Interviewer: The target is a UBC-like protein from Glarea lozoyensis. Its site puts greasy side chains right beside acidic ones, so a binder must cover the former without stranding charges away from water. We begin with a 65-residue minibinder.

Target sequence: MPAVIPRPFKLLEELEEGEKGSGDTYTSLGLADGDDMQMVNWNGTILGPPHSVHENRIYSLRIIAPLPNPNKKTAQYPKGTPGYPVERPEVYFVNQINLPCVNPETGFVNQEQLAGVENWSQNLSMSRILIALRNSMGLPANKKRPQPAEGSTYKQ

Starting binder: SAREAAARFADIPVGMIERGDSPETQRRVGLEEFKIYLSLVRDFPEYVRRVIIAYKALMDYADSQ

Modelled complex:
């Protein structure tokens, strides 16, 4: 019964929340290109949590809010992909990180392995993914994992 | 501020959608508010773009019903 809020309104809300800095002071979110009226490409940052090997490291991320694509047919979407926020966003670390949900060669985040966002819902958000990633860095299983050199980046 | 004005405008269509206002109301109120908020942000291209995005999204939504 609840109305589905169209993609542009969801993204404008997320943009405003990122700019006014409401809520979380340890993550940030913004458009990669301020002229992109389709709001596809986003930049995120995470400050590594205290009491972990990530402490005080700043992680940059690329986030893609996909457009609807009627020509991209998958088993889940045989009539074409619907785009964000029906689809989850694509999330990549720019800085290298050793975290179980992150592909160590590409930086791609497997959100199905990330508590809090493993079951995507269009009521979630890109900022919730950033918060979930920071929480994951602080988990007992993760907070002492050896890390790549601070500031190192994935290629391309 | 222009950022706050653009954000306030974006909330108006969302409110109408969530309340289930008719397409006629969405179009009429949407246009009235669009003119006001566009005037408030007209000197700031980034906020003009956001006001336009929200207005077009509302018109597309109203047309889809």
């Amino acid at each position: 019964m609840p109305a589905v809020i169209p993609r542009p309104f969801k993204l404008l809300e997320e943009l405003e929340e990122g700019e006014k800095g409401s809520g979380d002071t340890y993550t940030s979110l913004g458009l990669a290109d301020g002229d992109d009226m389709q709001m596809v490409n986003w930049n995120g940052t995470i400050l590594g949590p205290p009491h972990s090997v990530h402490e005080n490291r700043i992680y940059s991320l690329r986030i893609i809010a996909p457009l609807p694509n009627p020509n991209k047919k998958t088993a889940q979407y045989p009539k074409g992909t619907p785009g964000y926020p029906v689809e989850r966003p694509e999330v990549y670390f720019v800085n290298q990180i050793n975290l179980p949900c992150v592909n160590p060669e590409t930086g791609f985040v497997n959100q199905e392995q990330l508590a809090g966002v493993e079951n995507w819902s269009q009521n979630l958000s890109m900022s919730r993914i950033l918060i979930a990633l920071r929480n994951s860095m602080g988990l007992p299983a993760n907070k002492k994992r050896p890390q790549p050199a601070e500031g190192s980046t994935y290629k391309q | 501020s222009a950022r706050e004005a653009a954000a306030r405008f974006a909330d108006i269509p969302v409110g109408m959608i969530e309340r289930g206002d008719s397409p006629e109301t969405q179009r009429r109120v949407g246009l009235e508010e669009f003119k006001i908020y566009l005037s408030l942000v007209r000197d700031f291209p980034e906020y003009v773009r956001r006001v336009i995005i929200a207005y077009k999204a509302l018109m597309d939504y109203a047309d889809s019903q």

How do they meet?

Designer: The binder's first helix lays P13, V14 and I17 against target F9, while its R3 pairs with target E16. From its third helix, R49 and R50 form salt bridges with target D35 and E19, and I53 and A57 cover nonpolar surface. All structures and binding effects here are computed, not measured, and may be mistaken.

Interviewer: Would A7E+A57S make the binder engage the target any differently?

Designer: Yes, it is predicted to bind far more weakly, with no reliable pose. Binder A7 originally rests on target E16, and A57 on target P8 and F9. Glutamate may bring like charges together, and serine puts a hydroxyl against nonpolar rings. Either could be responsible.

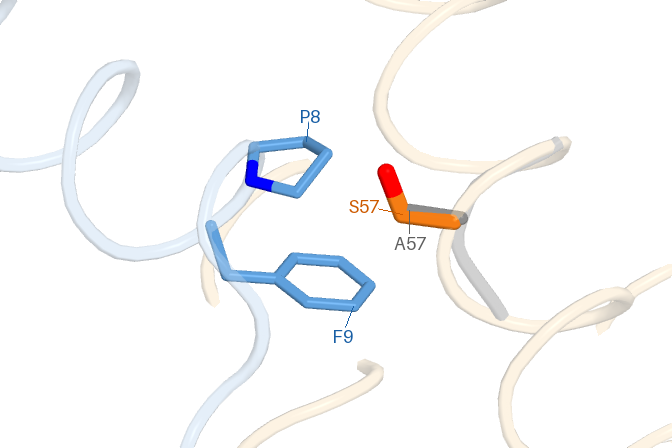
A57S overlaid on the earlier pose beside target P8 and F9, with the old side chain gray, the new one orange and target residues blue. Dashes in these pictures mark polar contacts in a single prediction; the discussion ignores those that don't recur across predictions.

Interviewer: Summarise the consequence of R3I+I52A+L58I.

Designer: Greatly reduced predicted binding, and no dependable placement. Isoleucine cannot reproduce binder R3's salt bridge to target E16. Binder I52 and L58 only graze the target, though replacing them might disturb the binder's own packing.

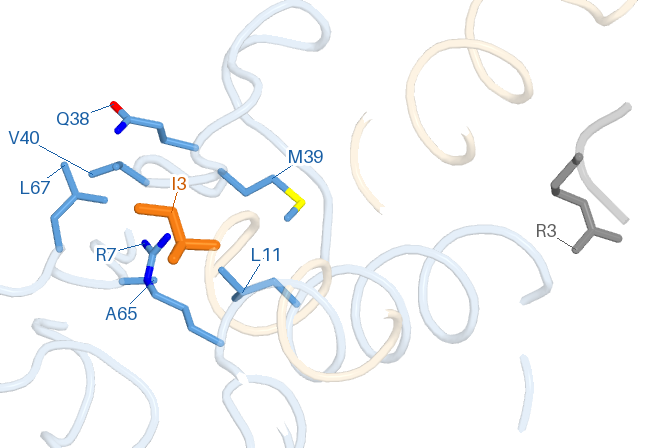
R3I overlaid on the earlier pose, with target residues including R7, L11 and M39.

Interviewer: Does I52T+A57E hold on as well as the starting design?

Designer: No, it is expected to hold far less well, and its position is uncertain. Glutamate at binder 57 would press a charge against target P8 and F9, which seems costlier than losing I52's faint contact with target M37.

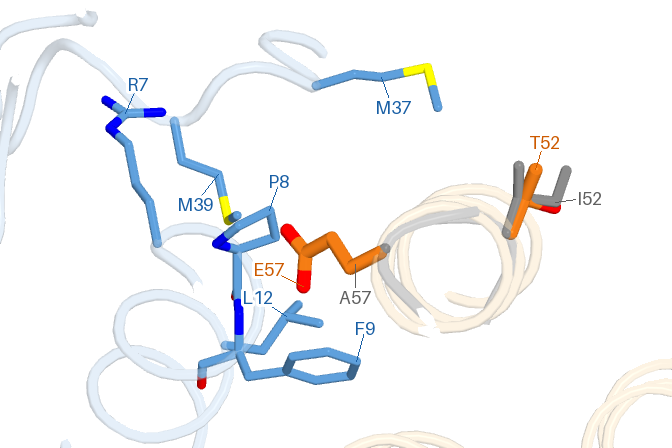
A57E and I52T overlaid on the earlier pose, with target residues including P8, F9 and M37.

Interviewer: Does A57W+L58F bind more tightly?

Designer: No, modelled binding is far weaker, without a trustworthy pose. Both third-helix mutations add aromatic bulk near target F9. Alanine already touches the target at 57, so tryptophan may lack room, though this pair does not separate the effects.

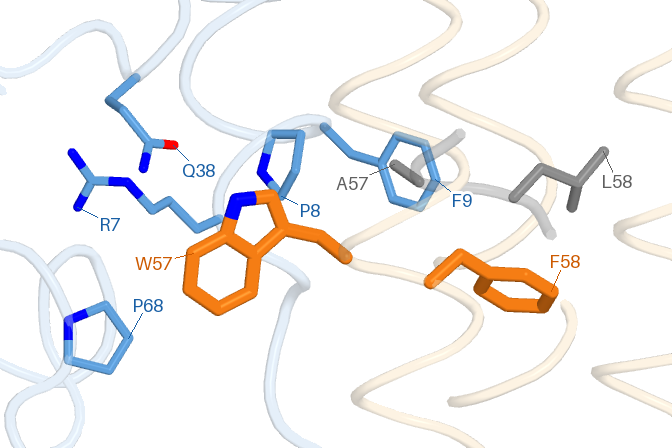
A57W and L58F, with target residues including R7, P8 and F9.

Interviewer: Is A7S+A10L+R49I expected to keep, gain or lose binding?

Designer: Likely to keep it, so the starting design remains the current lead. Binder S7 hydrogen-bonds to target E16, and L10 packs on target F9, L12 and E13, where alanine hardly reached. However, I49 retains only target M37, giving up arginine's bonds to G34 and D35, and binder R3 loses its salt bridge. Gains and losses may cancel.

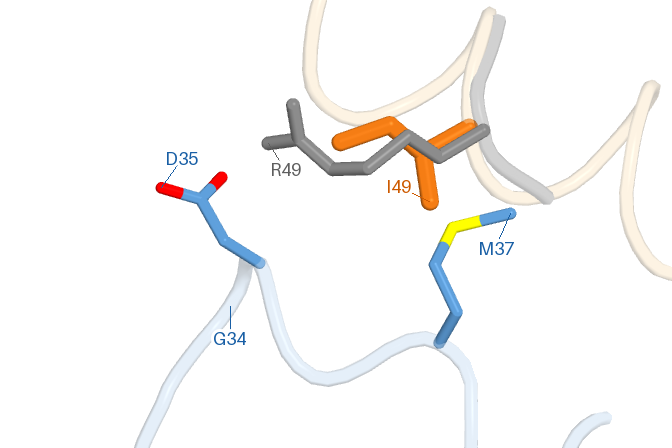
R49I with target G34, D35 and M37.

Interviewer: Would A10M+V14I change binding relative to the current lead?

Designer: Yes, it is predicted to bind more strongly and becomes the current lead. In the first helix, M10 settles on target L12, which alanine only brushed. I14 keeps valine's contact with target F9 and adds E13. Binder E18 also reaches target I5, while R3 leaves target K20. Longer nonpolar side chains plausibly fill the interface better, but neither earns the credit alone.

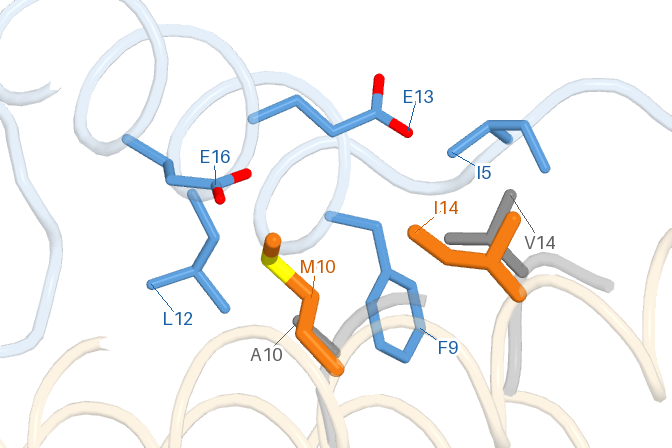
V14I and A10M, with target residues including F9, L12 and E13.

Interviewer: What is the consequence of A7Y+A57I?

Designer: Sharply reduced predicted binding, with no convincing pose. Tyrosine adds a large ring where binder A7 just grazes target E16. Isoleucine suits target P8 and F9 chemically, but its branched shape may crowd them. Every replacement of A57 so far has fared badly, always alongside another mutation.

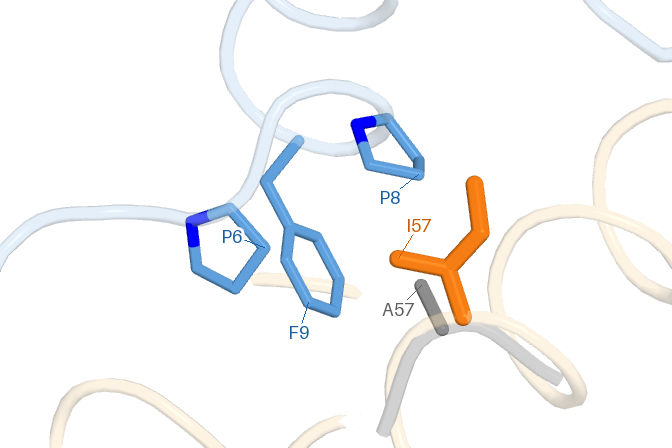
A57I overlaid on the earlier pose, with target P6, P8 and F9.

Interviewer: Does A6L+P13L+R49L hold the target as well as the current lead?

Designer: Yes, and far better by prediction, so it takes the lead. Binder L6 packs on target E16, where alanine had no steady contact. L13 still touches target F9, and replacing proline may steady the first helix. L49 lies against target D35 and M37 without arginine's salt bridge or backbone hydrogen bond, so those appear dispensable here. Binder R3 gains a salt bridge to target E19, while I52 and I53 lose contact with target M37 and M39, respectively. The three mutations share the credit.

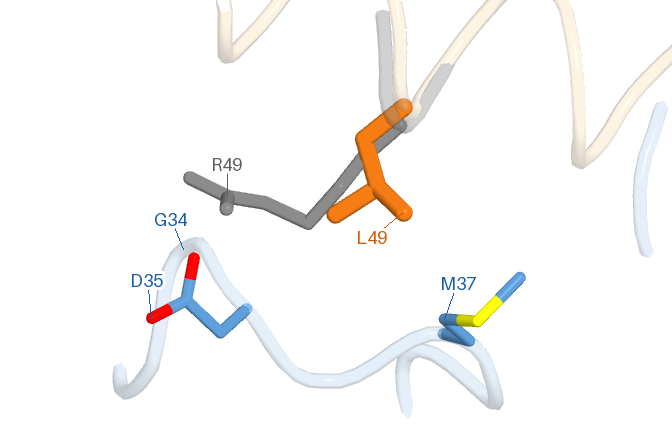
R49L with target G34, D35 and M37.

Interviewer: Does I52K+L58F bind more tightly than that?

Designer: Yes, it is computed to bind more tightly and becomes the current lead. The contacts don't explain why: binder K52 has no steady partner, F58 skims target F9 as leucine did, and a few first-helix contacts disappear. Still, L58F is tolerated here, which points toward tryptophan as the trouble in A57W+L58F.

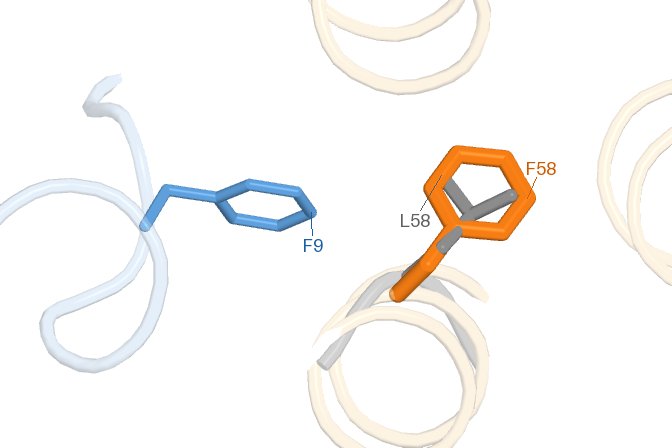
L58F with target F9.

Interviewer: Should E33K+K35E keep, gain or lose binding?

Designer: It is likely to keep it, and the lead stands. These opposite charge reversals sit in the binder's second helix, with no steady target contact before or after, and preserve the net charge.

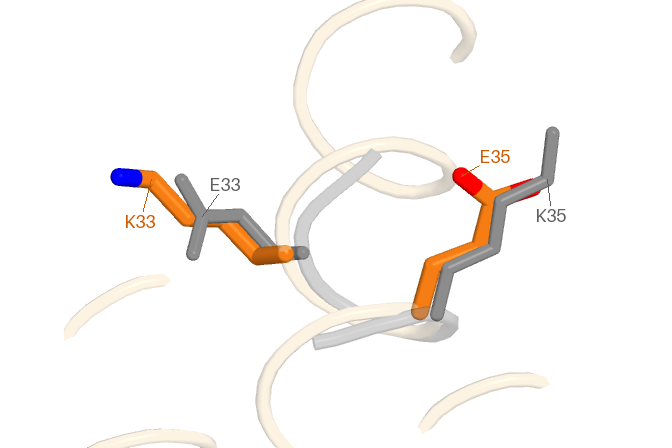
E33K and K35E, with no target residue close enough to draw.

Interviewer: Would E32S+E33K+S39E bind any differently?

Designer: Yes, far more weakly in the prediction. None of these second-helix positions steadily touches the target in either form, so the contacts offer no explanation. E33K was tolerated in the previous design, so E32S, S39E or the combination may unsettle the binder's fold.

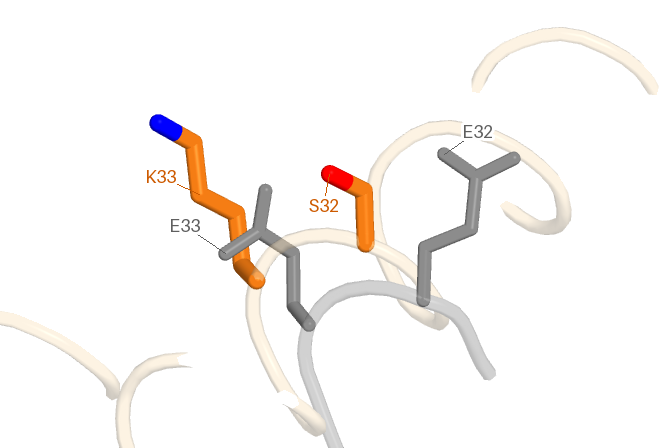
E32S and E33K, with no target residue near enough to show.

Interviewer: Sum up the effect of I14M+Y47N+R50F.

Designer: Much reduced predicted binding, and no reliable pose. In the current lead, binder R50 lays its chain on target L12 and L15 and pairs its charge with E16 and E19. Phenylalanine could only supply packing. Asparagine may be too short to replace binder Y47's hydrogen bond and packing with target E16, and methionine alters the contact at target F9. Any could contribute.

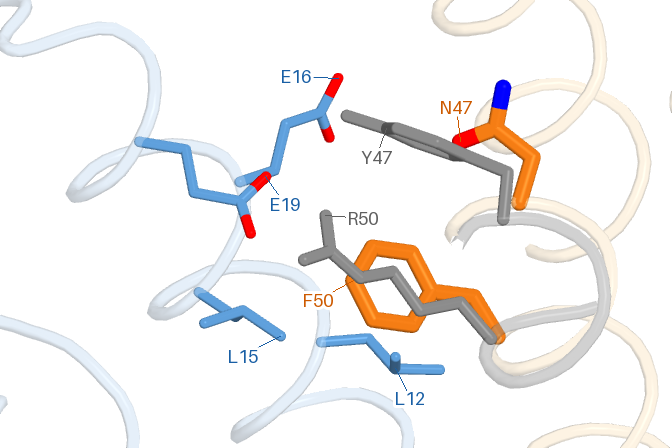
R50F and Y47N, with target L12, L15, E16 and E19.

Interviewer: Does A7E+E18I hold on as well as the current lead?

Designer: No, it is expected to hold less well, even though binder E7 gains a salt bridge to target K20 where alanine had no steady contact. Binder I18 brushes target A3 and I5, little more than glutamate did. Perhaps nearby target E16 offsets the new charge pair. A pose survives here, hinting that A57S contributed to the larger loss with A7E+A57S, albeit in an earlier binder.

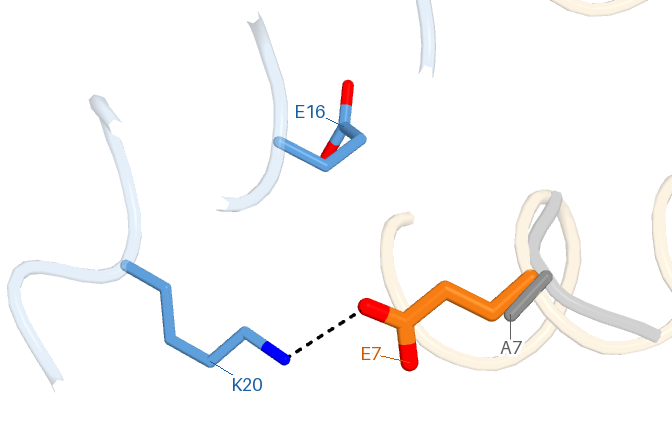
A7E with target E16 and K20.

Interviewer: Does E18I+F44S bind more tightly?

Designer: No, predicted binding is essentially unchanged, and the lead stays. Binder I18 loses glutamate's faint contact with target I5, and loop position 44 has no steady partner either way. Unless the effects cancel, E18I is roughly neutral, making A7E the likelier cause of the previous loss.

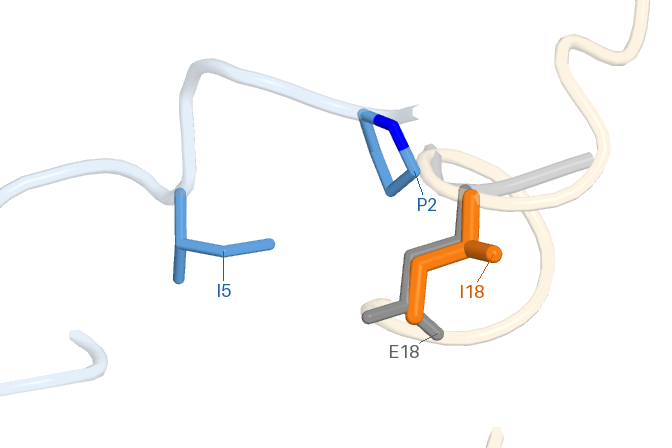
E18I with target P2 and I5.

Interviewer: Is R3Y+I17P+L49F likely to keep, gain or lose binding?

Designer: Likely to lose a great deal, with no credible pose. Tyrosine removes binder R3's salt bridges to target E16 and E19. Proline could kink the first helix where I17 covers target I5 and P6, and phenylalanine may crowd target D35 and M37, where L49 fits. Their shares cannot be separated.

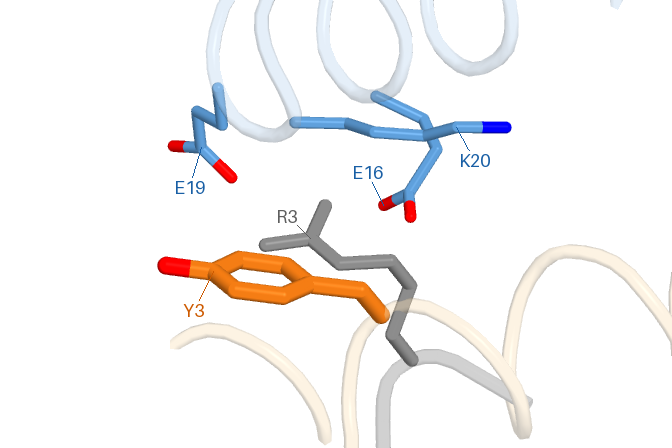
R3Y with target E16, E19 and K20.

Interviewer: Would G15S+E18I alter binding?

Designer: Yes, it is modelled as weaker. Binder 15 has no steady target contact as glycine or serine, and I18 merely grazes target A3 and I5. Binder E46 even moves away from the like-charged target E19, so the contacts don't account for the loss. Since E18I was tolerated with F44S, serine may disturb packing within the binder.

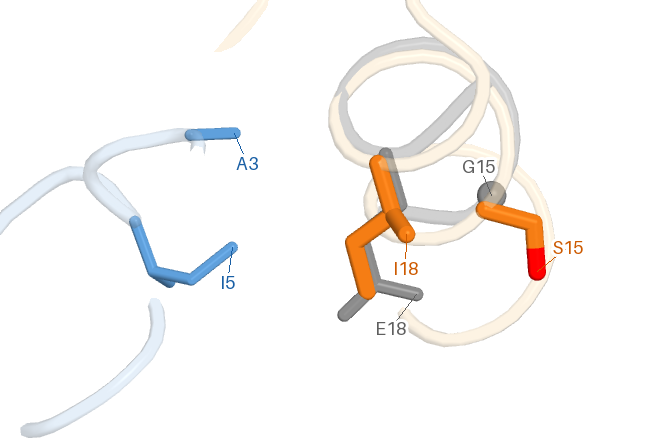
E18I and G15S, with target A3 and I5.

Interviewer: What does I17M+R50W do to binding?

Designer: Predicted binding falls steeply, and the placement is unreliable. Tryptophan cannot replace binder R50's salt bridges to target E16 and E19, and may be too bulky against L12 and L15. Both aromatic replacements at 50 accompany large losses, although methionine could also fit target I5 and P6 less well than binder I17.

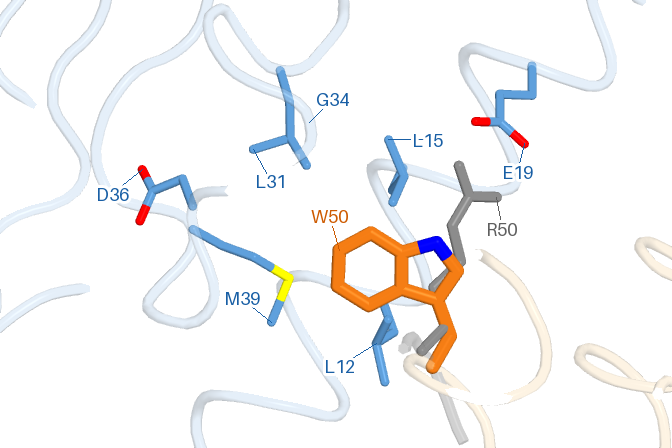
R50W with target residues including L12, L15 and E19.

Interviewer: Which design comes out best overall?

Designer: The one carrying A6L+A10M+P13L+V14I+R49L+I52K+L58F. It has a confidently modelled interface and is predicted to bind far better than the start.

Its sequence is: SAREALARFMDILIGMIERGDSPETQRRVGLEEFKIYLSLVRDFPEYVLRVKIAYKAFMDYADSQ

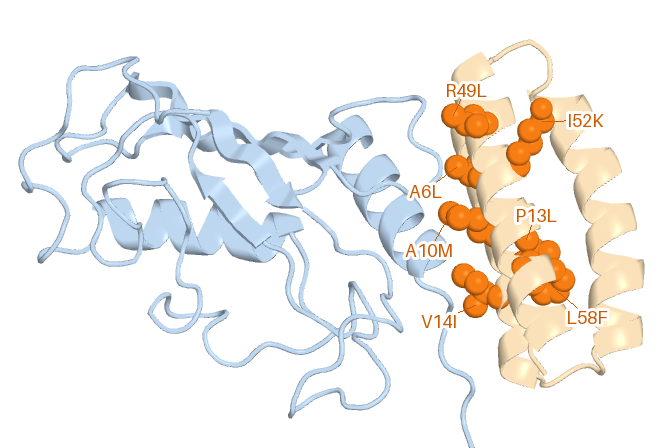
The final complex, with the target pale blue, the binder pale orange and side chains that differ from the start as orange spheres.

Interviewer: What does this target want from a binder?

Designer: The predictions favor nonpolar coverage with positive charge along its acidic edge. Binder M10, L13 and I14 gather around target F9, M10 and I53 cover L12, and I17 and Y61 cover P6. Leucines suit binder 6, against target E16, and binder 49, against D35 and M37. Arginines at binder 3 and 50 pair with target E16 and E19, supported by Y47's hydrogen bond to E16.

They also favor keeping binder 57 as small as alanine against target P8 and F9. They argue against replacing either arginine with an uncharged side chain, putting glutamate at binder 7 or proline at 17, and assuming that positions away from the interface are free to change. Because the mutations came in groups, each single-position preference remains an inference.